The site on the ferredoxin component of carbazole 1,9a-dioxygenase posed a problem of mixed chemistry. Its strands and loops placed acidic and basic side chains among valines and exposed backbone, so an antibody Fv had to cover nonpolar surface without stranding polar groups. All structures and effects on binding described here are a model's predictions, presumably reasonable but never measured.

Target: MSMTKVYDINVTLDGEELHFQMNEDATNIVDAAFEAGITLPSSCRSGSCCTCRALVTEGEVVMETNMALDDDEVEEGYTLSCQARPVTGSVSLDFDAD

Starting Fv: VH: EVQLVESGGGLIQPGGSLRLSCAASGLTFDINYMSWVRQAPGKGLEWVSVILSNGKTYYADSVKGRFTISRDNSKNTLYLQMNSLRAEDTAVYYCARLFGTDDSWGQGTLVTVSS VL: DIQMTQSPSSLSASVGDRVTITCQASQDISRHLNWYQQKPGKAPKLLIYDATNLQTGVPSRFSGSGSGTDFTFTISSLQPEDIATYYCQQDDKLPRTFGQGTRLEIK

Folding the sequences together gives this model.
């Protein structure tokens, strides 16, 4: 198994605080969570719906595809976690934000 | 093979402006993040700015309000617009990709700010 | 911004010596710490990422350790080609920040 860069992902979901690690070769945050035994909200997984929407409260991510969030939402810090990859070593996502 | 080539450095008086360019090849510019890092003669490395694939930008406190990072994805080119230059901005400026394990740097371009 | 403090600022050692450089972060950065080597007139080169992992092609005499705020970089047996300045750099948060550097010379 080759070594890769590893990111620390913290999640708030339904009032619960969760943590998992994500390898840089993982496809997105939702898939990385699943590999760690954590089910995050997702549906379309194509960036066209908001089921995987979360607020980035620490760190930064980038999305491969975004057809569901408008520019204001992205500026406020929202992301589609099924399309997102970390660009900082630590990232915190709040799925309970409105 | 990733190659990054900086240009636009030179001698400028304090208060002047310069625009640096970084031509990239061997990478897909749209999904990468690009940085400027500088090094004053005989001094250490200072991270200057980054632009993320979504267009969001970050700056070191020492350059906020004076420098603007931008990119043209159709030309695979990164830019640094430097305004209100000061003597302490004198440095070699590197274009770099610093995310993940694929670390790539250009050769640097020298900016000298002197009266 | 996260401040990175390296020690020492400069160091002289003999070929074959064990060399140790330390780096301290102003806040907990977990394992998100990189080590760079820069030779005169050249761009920096990544040696170690995530505090402990060797980049591809980097000799095994280089190693790193630590987490949280305190990190150590070691050359187990110094070679003549290791003359360089070494930098730690955190990538836990933006903006990414470097230590001030450690200049390594051979006696």
């Amino acid at each position: 198994m080759s070594m890769t860069k590893v990111y620390d992902i913290n999640v708030t979901l339904d009032g619960e605080e969760l943590h998992f690690q994500m390898n840089e070769d993982a496809t997105n945050i939702v898939d990385a969570a699943f590999e760690a035994g954590i089910t995050l909200p997702s549906s379309c997984r194509s960036g066209s719906c908001c089921t995987c929407r979360a607020l980035v409260t620490e760190g930064e991510v980038v999305m491969e595809t975004n057809m569901a969030l408008d520019d204001d939402e992205v500026e406020e810090g929202y992301t589609l976690s099924c399309q997102a990859r970390p660009v900082t070593g630590s990232v915190s996502l709040d799925f309970d934000a409105d | 093979e990733v190659q990054l080539v900086e240009s636009g450095g030179g001698l400028i008086q304090p208060g002047g402006s310069l625009r640096l360019s970084c031509a990239a090849s061997g990478l897909t510019f749209d999904i990468n993040y690009m940085s400027w890092v500088r090094q004053a003669p005989g001094k250490g490395l200072e991270w200057v700015s980054v632009i993320l694939s979504n267009g969001k930008t970050y700056y070191a406190d020492s350059v906020k309000g004076r420098f603007t990072i931008s990119r043209d994805n159709s030309k695979n080119t990164l830019y640094l617009q430097m305004n209100s230059l000061r003597a302490e901005d004198t440095a070699v400026y590197y274009c770099a990709r610093l995310f993940g394990t694929d670390d790539s740097w250009g050769q640097g371009t020298l900016v000298t700010v002197s009266s | 911004d996260i401040q990175m403090t390296q020690s020492p600022s400069s160091l002289s050692a003999s070929v074959g010596d064990r060399v140790t450089i330390t780096c301290q972060a102003s806040q907990d950065i977990s394992r998100h710490l990189n080590w760079y080597q820069q030779k005169p007139g050249k761009a920096p080169k990544l040696l170690i990422y995530d505090a402990t992992n060797l980049q591809t092609g980097v000799p095994s005499r280089f190693s790193g350790s630590g987490s949280g705020t305190d990190f150590t970089f070691t050359i187990s047996s110094l070679q003549p080609e290791d003359i360089a300045t070494y930098y730690c750099q955190q990538d836990d948060k933006l903006p990414r920040t470097f230590g001030q550097g450690t200049r390594l010379e051979i006696k």

H: and L: mark heavy- and light-chain residues, numbered sequentially along each chain; unprefixed residues belong to the target.

The first mutant, with tryptophan in place of L:Asp50 in CDR-L2, came out behind the starting design in the prediction. The aspartate had formed a salt bridge with Lys5 and a hydrogen bond to the Val6 backbone. Tryptophan kept a backbone bond and lay against Val6, but this apparently did not repay the lost charge pair.

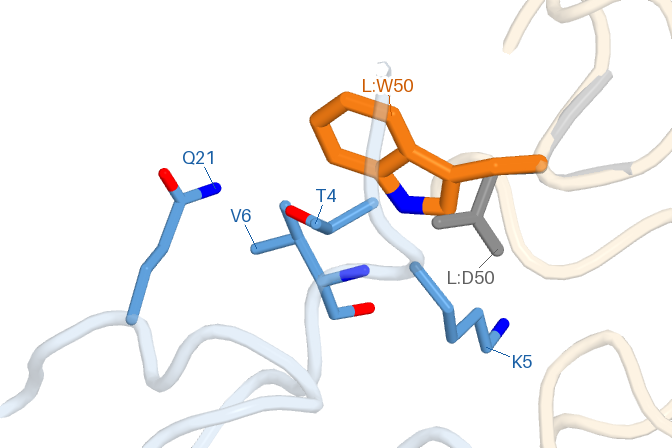
Tryptophan in place of L:Asp50 near Lys5 and Val6, with the old side chain gray, the new one orange and target residues blue. Dashes in these pictures mark polar contacts in a single prediction; only those that persist from model to model count as bonds in the text.

Arginine in place of the framework residue L:Tyr49 underperformed in silico. Tyrosine had rested on Thr4 and Lys5 and hydrogen-bonded to the Met3 backbone. Arginine still touched Lys5 and paired with Glu24, but gave up Met3 and Thr4, suggesting that the ring suited this stretch better.

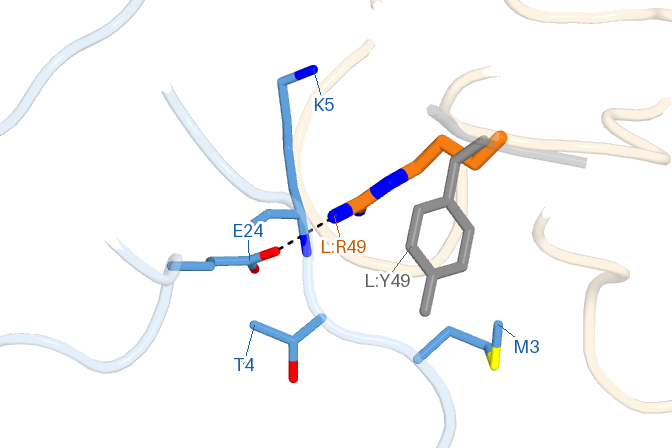
Arginine in place of L:Tyr49, with Met3, Thr4, Lys5 and Glu24.

With threonine in place of L:Arg31 in CDR-L1 and alanine in place of L:Asp50, predicted affinity decreased sharply. The model could not place the antibody reliably. The arginine had made no steady contact, so losing the acid beside Lys5 was a plausible cause, though the substitutions were not separated.

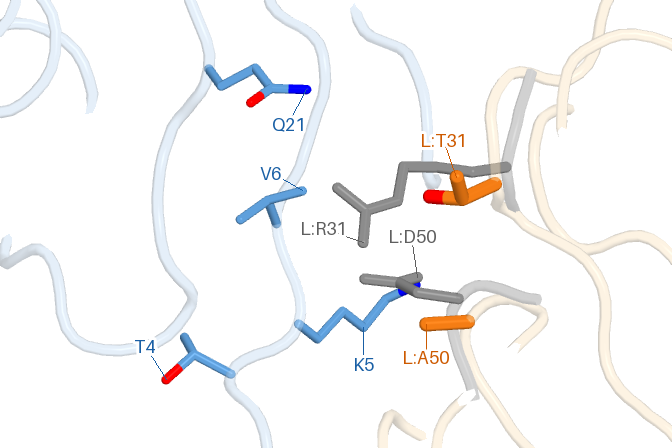
Threonine in place of L:Arg31 and alanine in place of L:Asp50, near Lys5 and Val6.

Tryptophan in place of L:Tyr49, together with lysine in place of L:Asp91 in CDR-L3, was predicted to destabilize the complex severely. Again no trustworthy pose emerged. L:Asp91 had also been salt-bridged to Lys5, so the reversed charge may have repelled it, and the larger ring may have crowded Thr4.

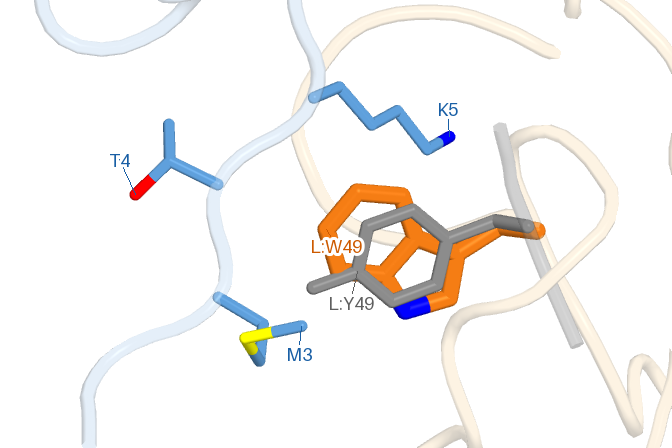
Tryptophan in place of L:Tyr49, with Met3, Thr4 and Lys5.

Serine in place of H:Phe29 in CDR-H1 came out ahead in the prediction and gave the new working design. Neither side chain touched the target steadily, so the contacts did not explain the gain.

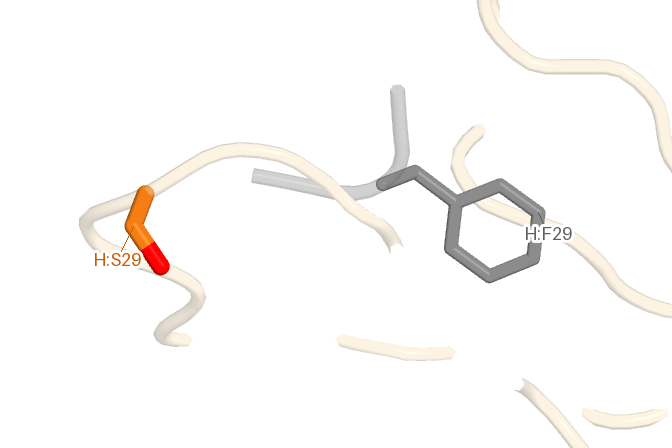
Serine in place of H:Phe29, with the old binder laid onto the new pose and no target residue close enough to draw.

Phenylalanine in place of H:Tyr33, also in CDR-H1, left predicted affinity about unchanged and was not kept. Both rings sat on Val87, so the hydroxyl seemed dispensable.

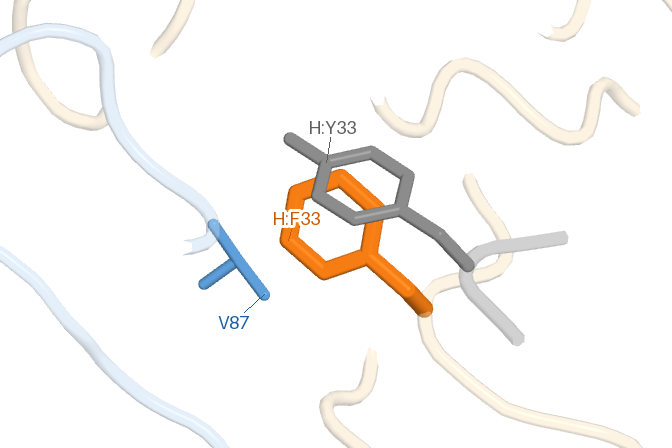
Phenylalanine in place of H:Tyr33, beside Val87.

Arginine in place of L:Asn53 in CDR-L2 was expected to reduce affinity. It traded contact with Met3 for a hydrogen bond to the Thr4 backbone, perhaps too little return for restraining a long, flexible side chain.

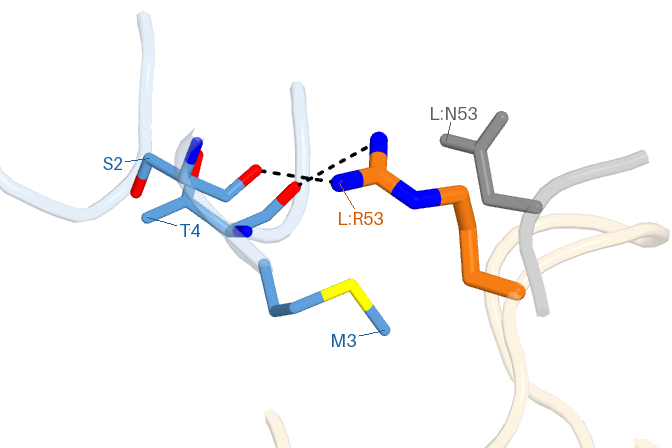
Arginine in place of L:Asn53, with Ser2, Met3 and Thr4.

A mutant with serine in place of H:Thr101 in CDR-H3 and arginine in place of L:Asp92 in CDR-L3 underperformed in silico. Serine hydrogen-bonded to Glu24, which threonine had only grazed in the working design. Arginine kept the backbone bond to Gly89 and contacted Ser90, but lacked the aspartate's bond to that serine's side chain. Neither substitution could be blamed alone.

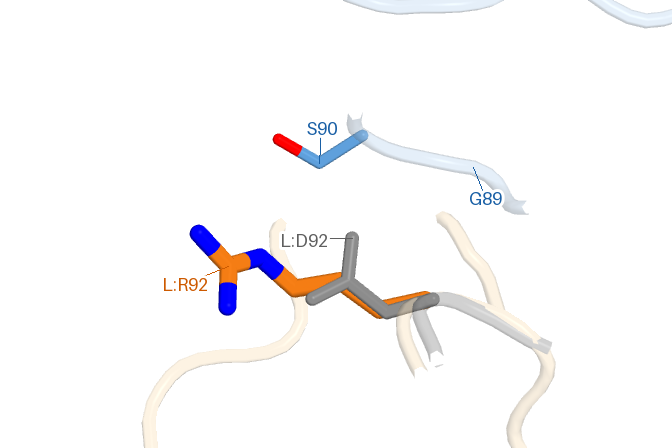
Arginine in place of L:Asp92, with Gly89 and Ser90.

Phenylalanine in place of L:His32 in CDR-L1 was predicted to stabilize the complex, and it joined the working design. Histidine had hydrogen-bonded to Lys5, Asp8 and the Gly89 backbone, whereas phenylalanine simply nestled against Tyr7, Asp8 and Gly89. L:Ser30 lost its bond to Asp8, but H:Phe99 gained contact with Val62 and Arg85. Nonpolar coverage appeared to be worth more here than the hydrogen bonds, which compete with water.

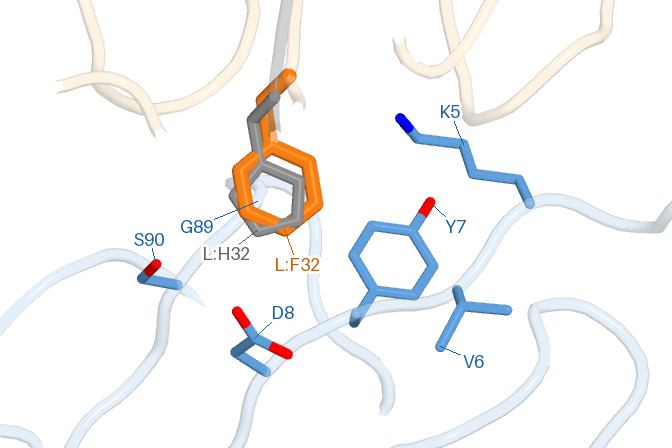
Phenylalanine in place of L:His32, with Lys5, Tyr7, Asp8 and Gly89.

Histidine in place of H:Leu52 in CDR-H2 fell far behind in the prediction. It touched Glu60 and Val62 as leucine had, yet H:Phe99 left Val62, H:Thr101 left Lys5 and L:Asp92 lost its backbone bond to Gly89. A rigid, polar ring may have sat poorly on the valine and disturbed the wider fit.

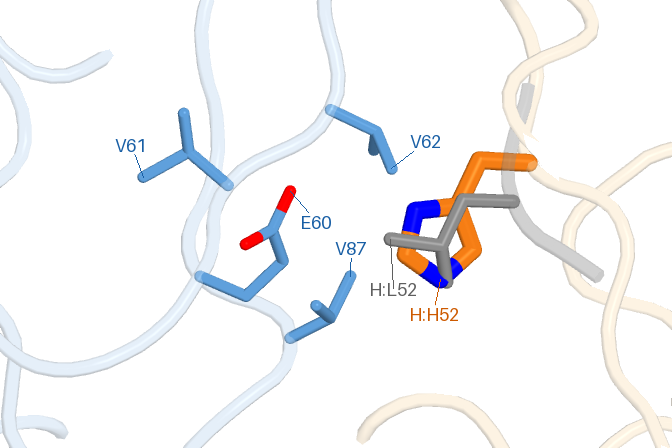
Histidine in place of H:Leu52, with Glu60, Val62 and Val87.

Predicted affinity increased with serine in place of H:Asp30 and phenylalanine in place of H:Tyr33, and both CDR-H1 substitutions were carried forward. The aspartate had made no steady contact, while serine hydrogen-bonded to Glu64 and neighboring H:Ile31 settled onto Val62 and Glu64. The ring stayed on Val87 but left Val62, and L:Asp92 released Ser90. Since phenylalanine alone had been neutral in an earlier background, removing an acid near Glu64 was the likelier explanation.

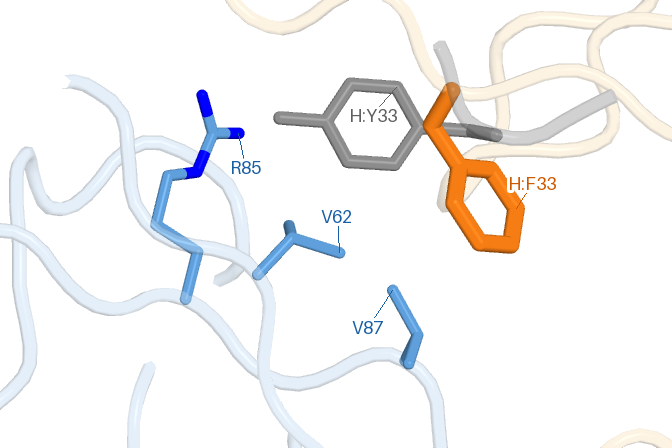
Phenylalanine in place of H:Tyr33, with Val62, Arg85 and Val87.

Glutamate in place of H:Ser29, combined with aspartate in place of L:Phe32, was expected to reduce affinity greatly. Both formed salt bridges, to Arg85 and Lys5 respectively, but contact with Tyr7 at L:32 disappeared and H:Ile31 left Glu64. The new pairs may not have covered the cost of desolvating the acids and removing the ring.

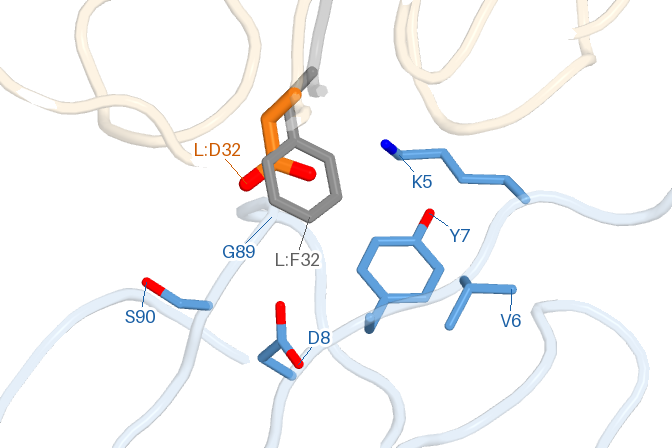
Aspartate in place of L:Phe32, with Lys5, Tyr7, Asp8 and Gly89.

Alanine in place of H:Ser53 in CDR-H2 came out behind in the prediction. It still touched Val62 but could not reproduce the serine's hydrogen bond to the Met63 backbone. H:Ser30 and H:Ile31 also let go of Glu64, so the hydroxyl probably helped seat the heavy chain on this segment.

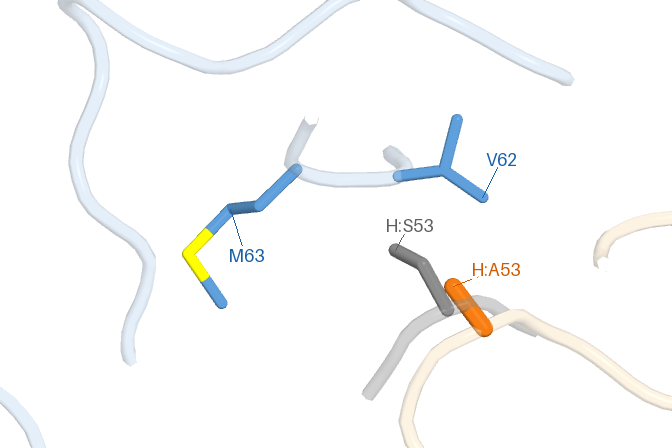
Alanine in place of H:Ser53, with Val62 and Met63.

Asparagine in place of H:Ile31 with histidine in place of H:Phe99, in CDR-H1 and CDR-H3, underperformed by a wide margin in silico. Isoleucine had spanned Val62, Met63, Glu64 and Arg85, while asparagine reached only Val62. Phenylalanine had covered Val62, Arg85 and Val87, while histidine held nothing steadily. Together, the polar replacements seemed to undo a hydrophobic cluster.

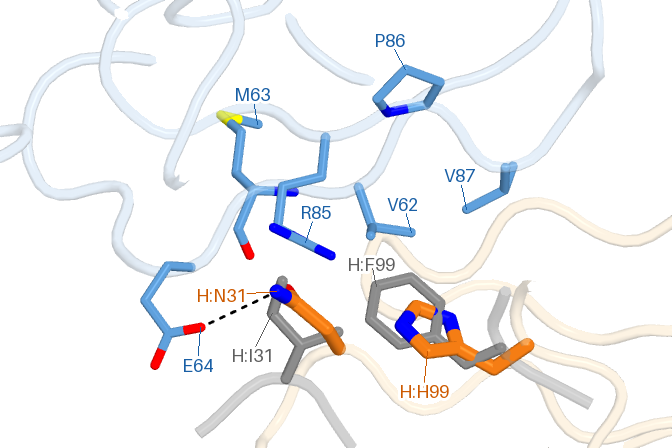
Asparagine in place of H:Ile31 and histidine in place of H:Phe99, with Val62, Glu64, Arg85 and Val87.

Tryptophan in place of H:Phe99 and leucine in place of L:Asp92 performed about level with the working design in silico and were not adopted. Tryptophan covered the same patch and added a hydrogen bond to the Pro86 backbone. Leucine kept the backbone bond to Gly89 and leaned on Ser90. These gains may have been offset as H:Ser30 and H:Ile31 withdrew from Glu64.

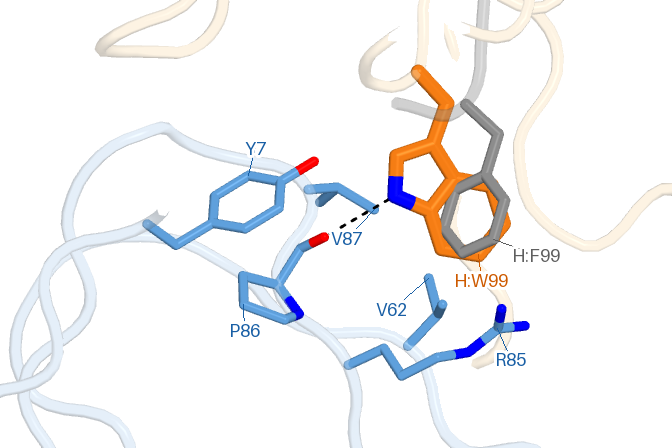
Tryptophan in place of H:Phe99, with Val62, Arg85, Pro86 and Val87.

Tyrosine in place of L:Arg31 and isoleucine in place of L:Asp50 were together predicted to destabilize the complex strongly. By now the arginine had acquired a salt bridge to Asp8, and both original residues hydrogen-bonded to the Val6 backbone. Their replacements touched Val6 without those bonds, the salt bridges to Asp8 and Lys5 vanished, and the pose shifted. This strand appeared to need polar partners.

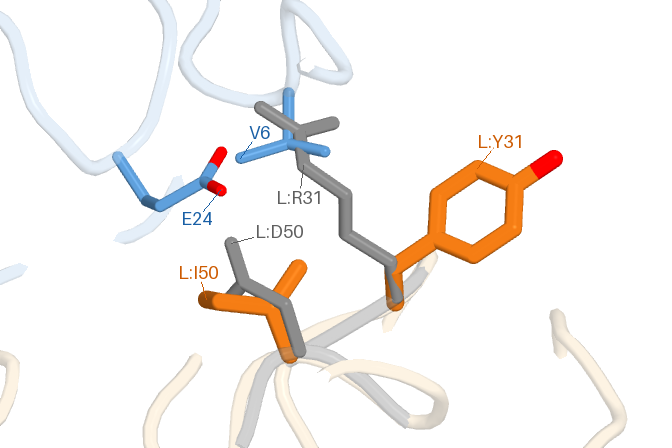
Tyrosine in place of L:Arg31 and isoleucine in place of L:Asp50, with Val6 and Glu24, the old binder laid onto the new pose.

Glycine in place of L:Asp92 made little difference to predicted affinity and was not retained. The backbone bond to Gly89 gave way to faint contact with Thr88, Gly89 and Ser90, and L:Phe32 left Tyr7. The aspartate therefore seemed to contribute little in this background.

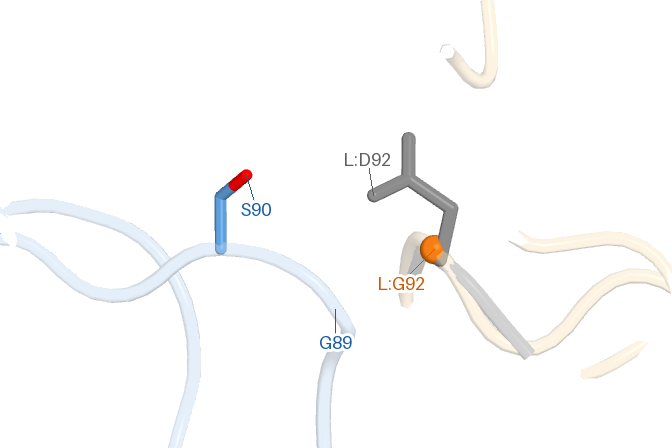
Glycine in place of L:Asp92, with Gly89 and Ser90.

The best design overall carried H:Ser29, H:Ser30, H:Phe33 and L:Phe32. It came out far ahead of the start in the prediction, with a confidently modelled interface.

Final Fv: VH: EVQLVESGGGLIQPGGSLRLSCAASGLTSSINFMSWVRQAPGKGLEWVSVILSNGKTYYADSVKGRFTISRDNSKNTLYLQMNSLRAEDTAVYYCARLFGTDDSWGQGTLVTVSS VL: DIQMTQSPSSLSASVGDRVTITCQASQDISRFLNWYQQKPGKAPKLLIYDATNLQTGVPSRFSGSGSGTDFTFTISSLQPEDIATYYCQQDDKLPRTFGQGTRLEIK

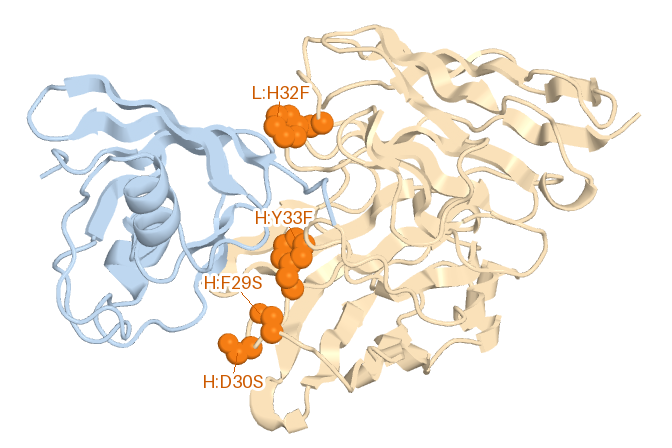
The whole final complex, with the target pale blue, the binder pale orange and the side chains that differ from the start as orange spheres.

On the light-chain side, the predictions favored acids at L:50 and L:91 around Lys5, tyrosine at L:49 over Thr4 and Lys5, and phenylalanine at L:32 against Tyr7 and Gly89. On the heavy-chain side, they favored hydrophobic side chains at H:31, H:52 and H:99 around Val62, an aromatic ring at H:33 on Val87, and serines at H:30 and H:53 for Glu64 and the Met63 backbone. L:Arg31 with Asp8, and H:Lys56 and H:Tyr58 with Glu60, supplied further polar contacts, though none was tested alone. Serine was preferred at H:29 for unclear reasons, and L:92 tolerated glycine. The predictions argued against removing the acids near Lys5, putting polar groups into the hydrophobic patches, or introducing arginine at L:49 or L:53, and a new salt bridge was no guarantee of higher predicted affinity.